# Side-chain replacements in a minibinder against an Actinoplanes dioxygenase-domain protein

An arginine in a surface loop marked the binding site, offering a partner a long, positively charged side chain and a backbone available for hydrogen bonding. It belonged to the target, an intradiol ring-cleavage dioxygenases domain-containing protein from Actinoplanes. All structures here were computed, and all binding outcomes were predicted from those models rather than measured.

Target sequence: MRNDDSGSTPVINRPVPRPAHRGPQPAPLLLAEPAVNNDLPLELVRRDIAGDQPGVPLMLRVRVLHTVSGFPVPAAVVDIRHLPPTGTGELRGAQVTDTEGYAEFRTVHPGRAPGEPVRIDTAVHVGGILAGGRALTYTGPLIVPEQIAGQVAPGPAPNGEPHPISGGVLNVVPRDRFDVTAGLLATMTVAVGD

Starting binder, 83 residues: MREEVSRVIREAYRRFRRLLDGATDILEDYARLALERDPAKMAQDAMLFLKSFRDHLDDPEDIEDVDRYIEKLMRLYEALKRA

Predicted starting complex, target first:
Amino acid sequence: MRNDDSGSTPVINRPVPRPAHRGPQPAPLLLAEPAVNNDLPLELVRRDIAGDQPGVPLMLRVRVLHTVSGFPVPAAVVDIRHLPPTGTGELRGAQVTDTEGYAEFRTVHPGRAPGEPVRIDTAVHVGGILAGGRALTYTGPLIVPEQIAGQVAPGPAPNGEPHPISGGVLNVVPRDRFDVTAGLLATMTVAVGD
Amino acid sequence: MREEVSRVIREAYRRFRRLLDGATDILEDYARLALERDPAKMAQDAMLFLKSFRDHLDDPEDIEDVDRYIEKLMRLYEALKRA
């Protein structure tokens, strides 16, 4: 039986969606940079990137939205990396977003490079065929607020000098408000697109 | 070999339909595009998808089955790259 695809649907170019509510605003839209991810080994596709690392448990949840439409982007590859709490090496993993645009990771609160904010470096890749023949990418740090990082990863705090940051600040909530070492939930929404 | 890539992806779709939250268009798209466009790319994309899906499975039989589909796709992918 032949598929009935009798015409093209015009692409409606609308202004970037903006929230109408007075509640919390979505994270700022971030510019995507082109990237091709040819070398992601399947063993790095893993939800648990902490392994045997000691440290404060952190669940990271990233939602990927399309910049123009505001709709969730399914099947995007979210690739994260950060310093372990010990400060040596790298914890890395990737997850594929679900139909609501979510990817989740189990890790530990990152270590700190002296004088820098605590961060999770994040890259998002969208498959070319599913994204209409274009690779859509995002790269940027996701910053742990010092309100949390100062309790968990002490050390020389960031300089007072402001730097433009292409990334965003994670929303971090302790699982137990009286004991941050019991675990953290970190969330962020990122946008990809032209 | 494109028909074999498509068939393995469709088998994975049928096996896990209910756990994929009813929104299974991603695997169906991969299976169709393996036939129509690029079987190696679709095998690769399907492997990434299934590997990430694996991390959300609890049942050992589900895990064993998804690993089998990933293995089949990897063999097909490698064969397609040699062609």

On binder helix 3, Asp55 met that arginine, Arg47, while Ser52 hydrogen-bonded to target Gln95 and Val96, and Lys51 lay against target Leu42 and Val45. Binder helix 2 reached target Ala75, Ile129 and Leu130. Each variant was made from, and compared with, the best design so far, called the parent sequence.

## Ile26→Ala + Lys51→Trp

The Ile26→Ala + Lys51→Trp variant was predicted to bind far less tightly than the parent sequence and was discarded. Binder Ile26 had rested on target Ala75, and Lys51 had hydrogen-bonded to the backbone of target Leu42 and Val45. The variant could not be placed reliably. Lost packing at position 26 or crowding by the rigid indole could have been responsible.

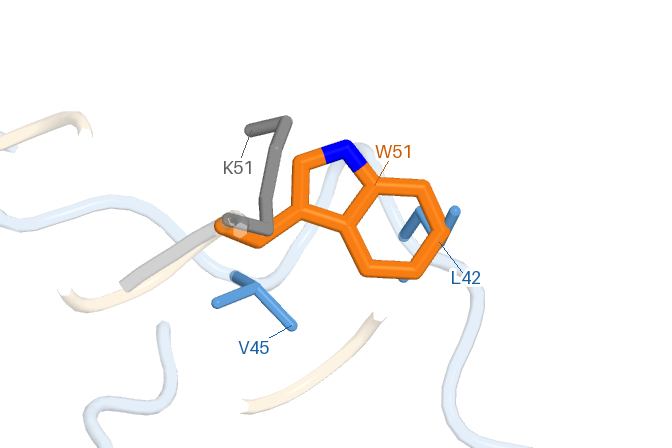
Lys51→Trp overlaid on the parent pose, with the old side chain gray, the new one orange, and target Leu42 and Val45 blue. Dashes in these pictures mark polar contacts in a single prediction; the text goes by what most predictions agree on, which may be fewer bonds.

## Ala23→Asp + Gln44→Arg

Computed binding strength for Ala23→Asp + Gln44→Arg was higher, making it the parent sequence. Binder Ala23 had only grazed target Thr99, whereas aspartate hydrogen-bonded to its side chain and backbone and lay against target Asp98. Binder Gln44 had lacked a stable partner, but the longer arginine bonded to the backbone of target Asn37 and Leu40. The binder shifted, and its Met74 left target Leu42. Either new polar attachment could explain the gain.

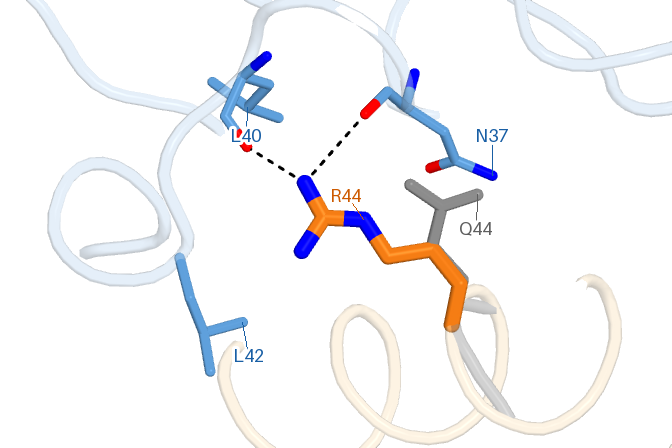
Gln44→Arg in the new pose, beside target Asn37, Leu40 and Leu42.

## Arg44→Pro

Modelled engagement of the target waned with Arg44→Pro, so arginine stayed. The bonds to the backbone of target Asn37 and Leu40 disappeared, and the binder moved. Proline cannot donate hydrogen bonds, and its ring may also have strained helix 3.

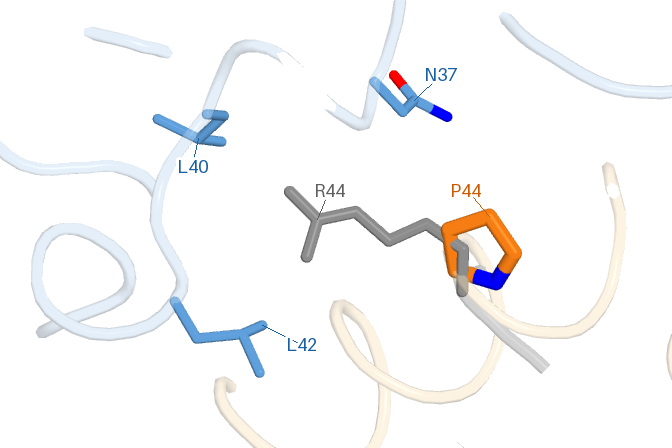
Arg44→Pro near target Asn37, Leu40 and Leu42.

## Asp25→Glu + Ile26→Asn

The Asp25→Glu + Ile26→Asn variant underperformed the parent sequence in predicted binding and was dropped. Neither acid at binder position 25 held a lasting contact. Binder Ile26 had nestled against target Pro74 and Ala75, but asparagine only brushed Ala75. A polar amide probably suited this nonpolar patch poorly, although its effect was not isolated.

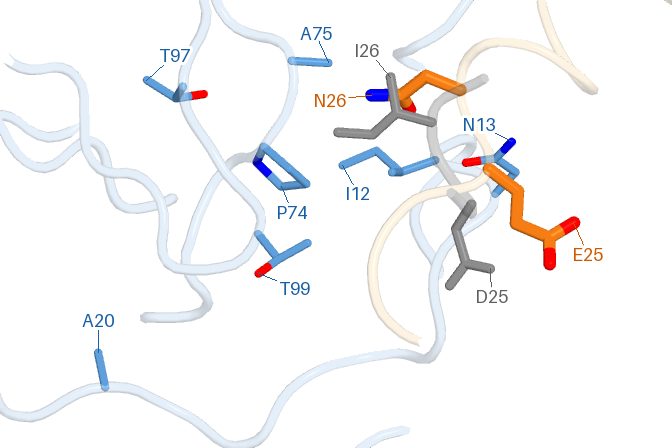
Asp25→Glu + Ile26→Asn with target residues including Pro74, Ala75 and Thr99.

## Lys41→Glu

For Lys41→Glu, binding probably improved, according to the prediction, and the replacement joined the parent sequence. Lysine had skimmed target Pro34 and Ile129. Glutamate settled against Ile129, and a shift returned binder Met74 to target Leu42. No salt bridge appeared, so the charge reversal may have helped through better seating.

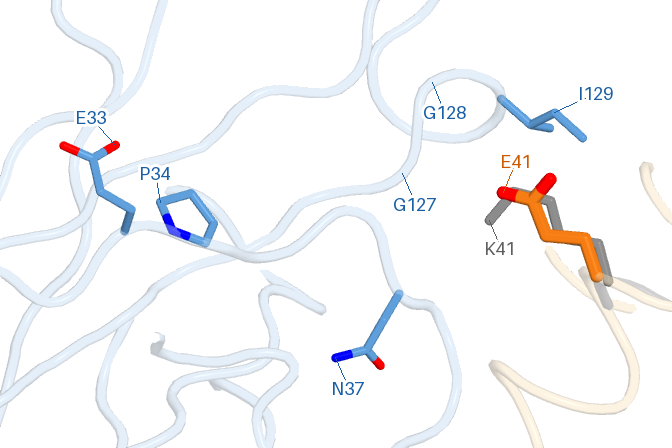
Lys41→Glu near target Pro34, Gly128 and Ile129.

## Arg44→Tyr + Phe49→Asp

The Arg44→Tyr + Phe49→Asp variant was expected to bind much less tightly and was set aside. Binder Arg44 had bonded to the backbone of target Asn38 and Leu40, and tyrosine kept only the Leu40 bond. Binder Phe49 had covered target Val96, which aspartate scarcely reached. Trading a hydrophobic ring for a charge there was plausibly costly, and a new salt bridge from binder Asp45 to target Arg134 did not rescue the variant.

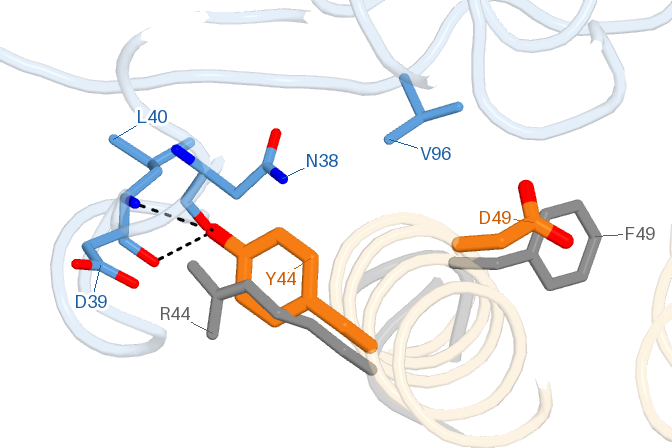
Arg44→Tyr + Phe49→Asp with target Asn38, Asp39, Leu40 and Val96.

## Met42→Phe + Asp45→Phe

Predicted binding strength for Met42→Phe + Asp45→Phe was lower, and the parent sequence stood. Binder Phe42 met target Ile129 as methionine had, while position 45 remained marginal. In the shifted complex, binder Asp38 and Glu41 lost Ile129, and binder Tyr30 lost target Leu130. The bulky rings may have displaced their neighbours.

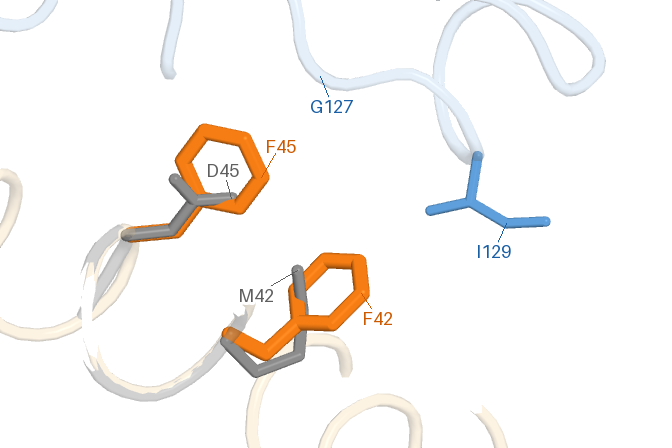
Met42→Phe + Asp45→Phe in the new pose, beside target Gly127 and Ile129.

## Glu41→Val + Arg44→Gln

With Glu41→Val + Arg44→Gln, computed engagement weakened, and neither replacement was kept. The short valine lost glutamate's contact with target Ile129. Glutamine bonded to the backbone of target Asn38 but no longer to Leu40. Reduced reach at either position could account for the decline.

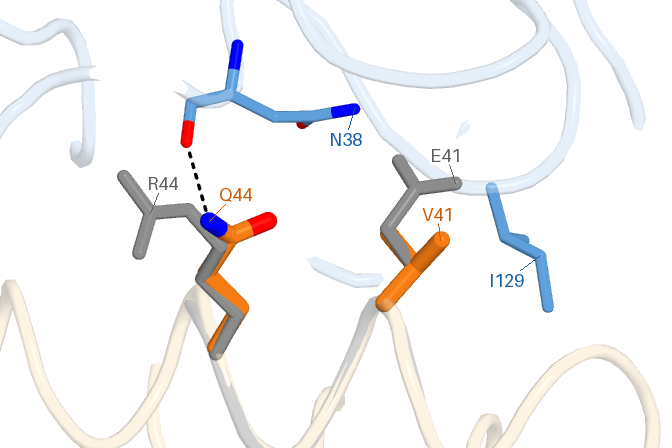
Glu41→Val + Arg44→Gln in the new pose, with target Asn38 and Ile129.

## Arg37→Gly + Arg44→Tyr

The Arg37→Gly + Arg44→Tyr variant's modelled binding fell short of the parent sequence, which was retained. Glycine removed the side chain that had leaned on target Ile129, and tyrosine again bonded to target Leu40 but not Asn38. As the binder moved, its Ile26, Asp38 and His56 lost target Pro74, Ile129 and Arg47, respectively. Flexible glycine may also have loosened helix 2.

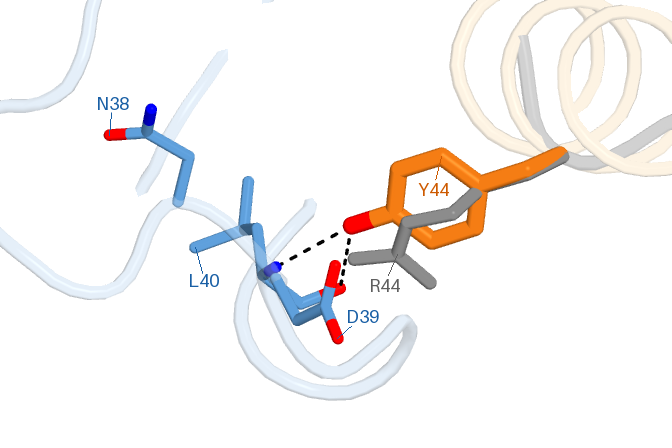
Arg44→Tyr in the new pose, beside target Asn38, Asp39 and Leu40.

## Tyr30→Phe + Ala83→Gln

For Tyr30→Phe + Ala83→Gln, predicted binding improved, and both replacements were carried forward. Without its hydroxyl, the ring at binder position 30 moved from target Leu130 to Ala75. Binder Glu41 gained hydrogen bonds to the backbone of target Gly128 and Ile129, although binder Asp23 and Met74 gave up packing against target Thr99 and Leu42. Position 83 had no stable contact before or after, making phenylalanine the likelier, though unproven, contributor.

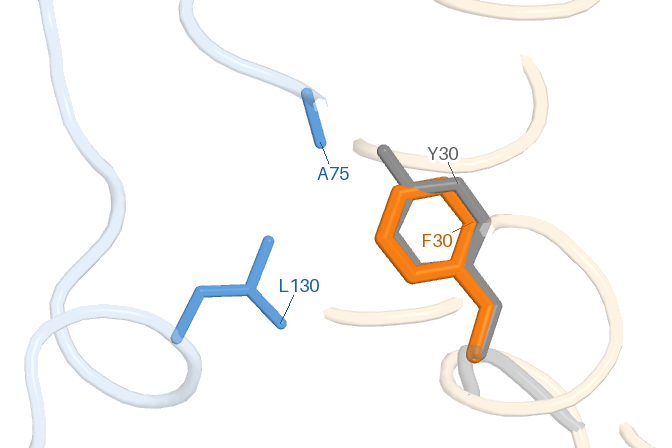
Tyr30→Phe in the new pose, with target Ala75 and Leu130.

## Asp55→Lys

The Asp55→Lys variant was predicted to bind far more weakly and was rejected. Aspartate had fitted against target Arg46 and Arg47, hydrogen-bonding to the Arg47 backbone and to target Gln95. With lysine, no dependable binding arrangement emerged. A positive charge beside these arginines was probably repelled, and lysine's ammonium group cannot accept hydrogen bonds.

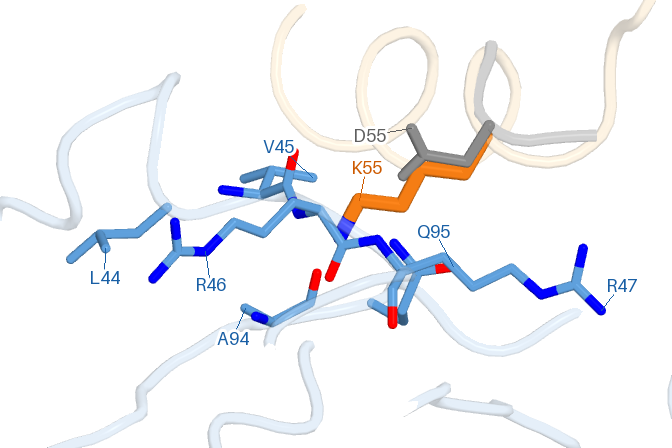
Asp55→Lys overlaid on the parent pose, near target Arg46, Arg47 and Gln95.

## Arg44→Tyr

Modelled binding strength for Arg44→Tyr alone seemed lower, so arginine remained. Both side chains bonded to the backbone of target Leu40, so that bond did not explain the difference. The binder shifted: its Leu48 and Met74 gained packing on target Leu42 while its Lys51 lost it, and its Glu41 lost the bond to target Ile129. The stiffer, uncharged ring may have imposed a poorer overall fit.

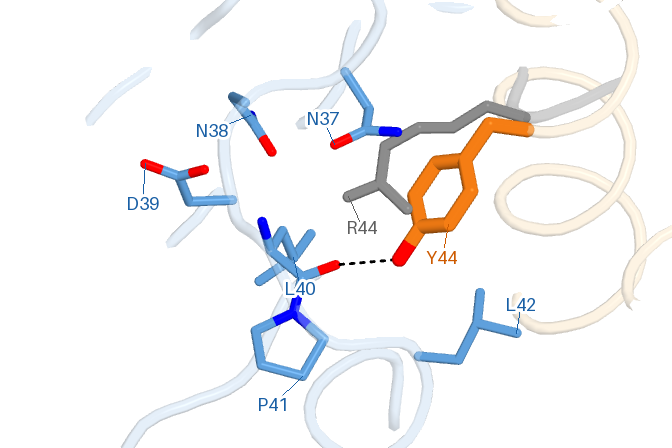
Arg44→Tyr beside the target stretch from Asn37 to Leu42.

## Asp55→Glu + Asp58→His

Predicted engagement with Asp55→Glu + Asp58→His persisted about unchanged, and the parent sequence was kept. Glutamate preserved the contacts with target Arg46 and Arg47 but not the bond to Gln95. Histidine lost a glancing contact with target Ser6. Elsewhere, binder Leu33 and Arg44 gained contacts while Glu41 and Lys51 lost some. The arginine loop apparently tolerated either acid.

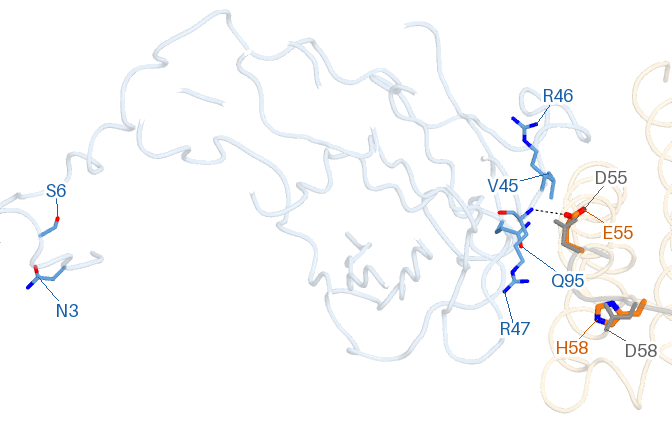
Asp55→Glu + Asp58→His with target Ser6, Arg46, Arg47 and Gln95.

## Arg44→Leu + Asp55→Phe

The Arg44→Leu + Asp55→Phe variant greatly underperformed the parent sequence in computed binding and was discarded. Its position on the target was uncertain. Neither nonpolar side chain could supply the former hydrogen bonds, from binder Arg44 to target Leu40 and from binder Asp55 to target Arg47 and Gln95, which likely contributed to the loss.

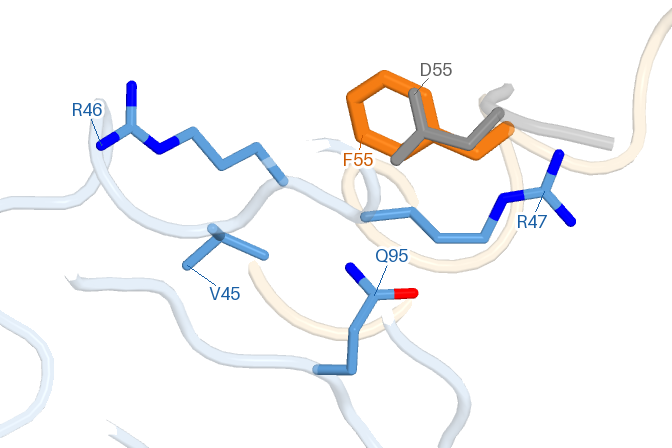
Asp55→Phe with target Val45, Arg46, Arg47 and Gln95.

## Asp23→Ala + Arg44→Gln

For Asp23→Ala + Arg44→Gln, expected binding deteriorated sharply, and the parent sequence stood. Restoring these starting residues removed the hydrogen bonds to target Thr99 and Leu40, leaving faint contacts with Thr99 and Asn38. Binder Glu41 also slipped off target Ile129. The result supported the value of the pair without separating their contributions.

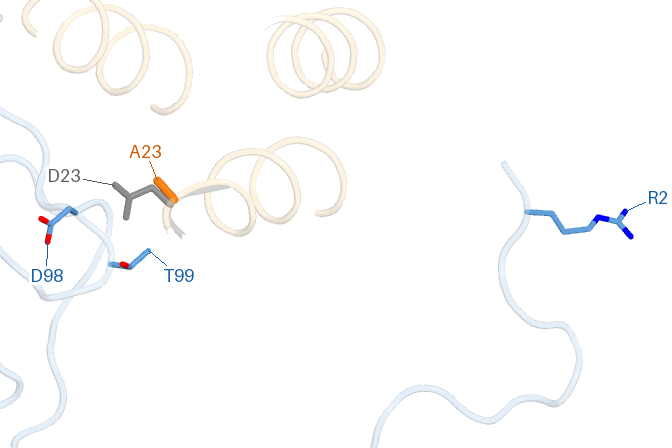
Asp23→Ala near target Arg2, Asp98 and Thr99.

## Asp23→Ser + Glu41→Lys

The Asp23→Ser + Glu41→Lys variant was predicted to bind much less tightly and was dropped. Serine removed a negative charge close to target Asp98 but lost the bonds to Thr99. Lysine gave up the backbone bonds to target Gly128 and Ile129 and merely brushed Asn37. Any relief from repulsion seemed outweighed by the lost bonds, which carboxylates, as strong acceptors, are well suited to make.

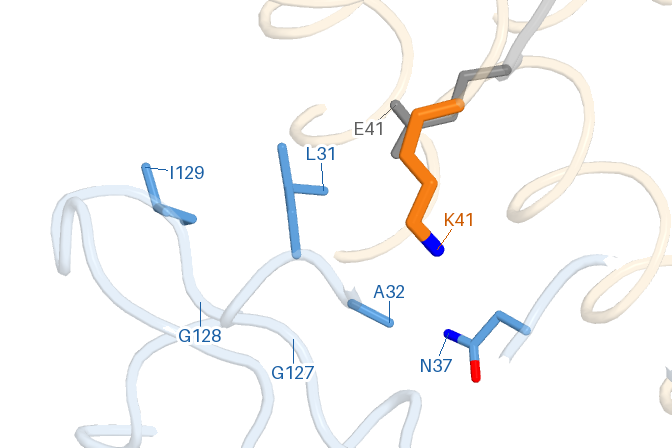
Glu41→Lys near target Asn37, Gly128 and Ile129.

## Leu19→Val + Leu48→Gln

Computed binding strength for Leu19→Val + Leu48→Gln was far lower, and neither replacement was adopted. Binder position 19 had no lasting target contact in either form. Gln48, like leucine, lightly touched target Leu40, Leu42, Val45, Val77 and Val96, while binder Glu41 lost its bonds to the target backbone. Contacts at the replaced positions did not explain so large a drop. Burying an amide among nonpolar residues, or disturbing helix 1 with valine, might have contributed.

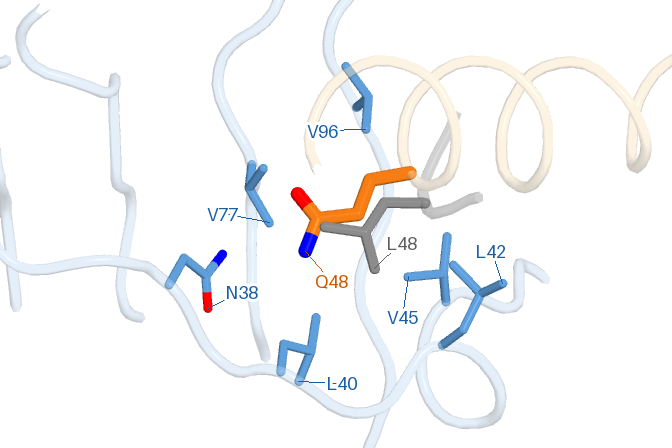
Leu48→Gln among target Asn38, Leu40, Leu42, Val45, Val77 and Val96.

## The resulting design

The best design was the Tyr30→Phe + Ala83→Gln variant, which also carried Ala23→Asp, Lys41→Glu and Gln44→Arg. It was predicted to bind far better than the starting binder, with a confidently modelled interface.

Final sequence: MREEVSRVIREAYRRFRRLLDGDTDILEDFARLALERDPAEMARDAMLFLKSFRDHLDDPEDIEDVDRYIEKLMRLYEALKRQ

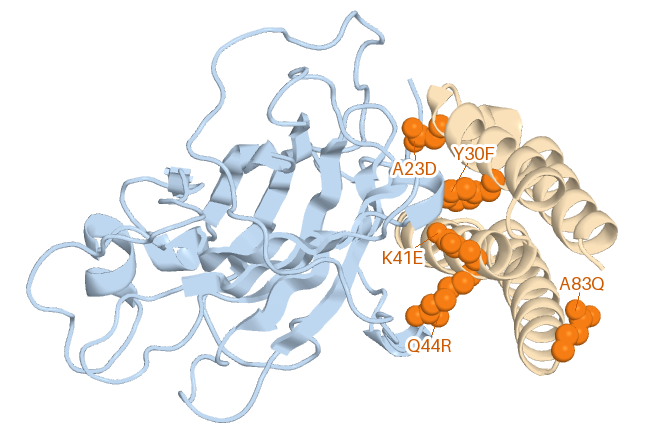
The final complex, with the target pale blue, the binder pale orange, and side chains that differed from the start as orange spheres.

## What this target wanted from a binder

The predictions favored charged side chains that could hydrogen-bond to the target's backbone. These were an acid at binder position 55 beside target Arg46 and Arg47, glutamate at 41 for target Gly128 and Ile129, arginine at 44 for target Leu40, and, on evidence from paired replacements, aspartate at 23 for target Thr99. Binder Lys51 and Ser52 added bonds to target Val45, Gln95 and Val96, although neither was tested alone.

The favored design also matched nonpolar patches, placing binder Ile26 on target Pro74, Phe30 on target Ala75, Phe49 on target Val96, and Leu33, Met42 and the long Arg37 side chain around target Ile129.

The clearest replacements to avoid were lysine at binder positions 41 or 55 and proline or tyrosine at 44. Paired variants also suggested avoiding polar residues at 26, 48 and 49, glycine at 37, and aromatic bulk at 42, 45, 51 and 55.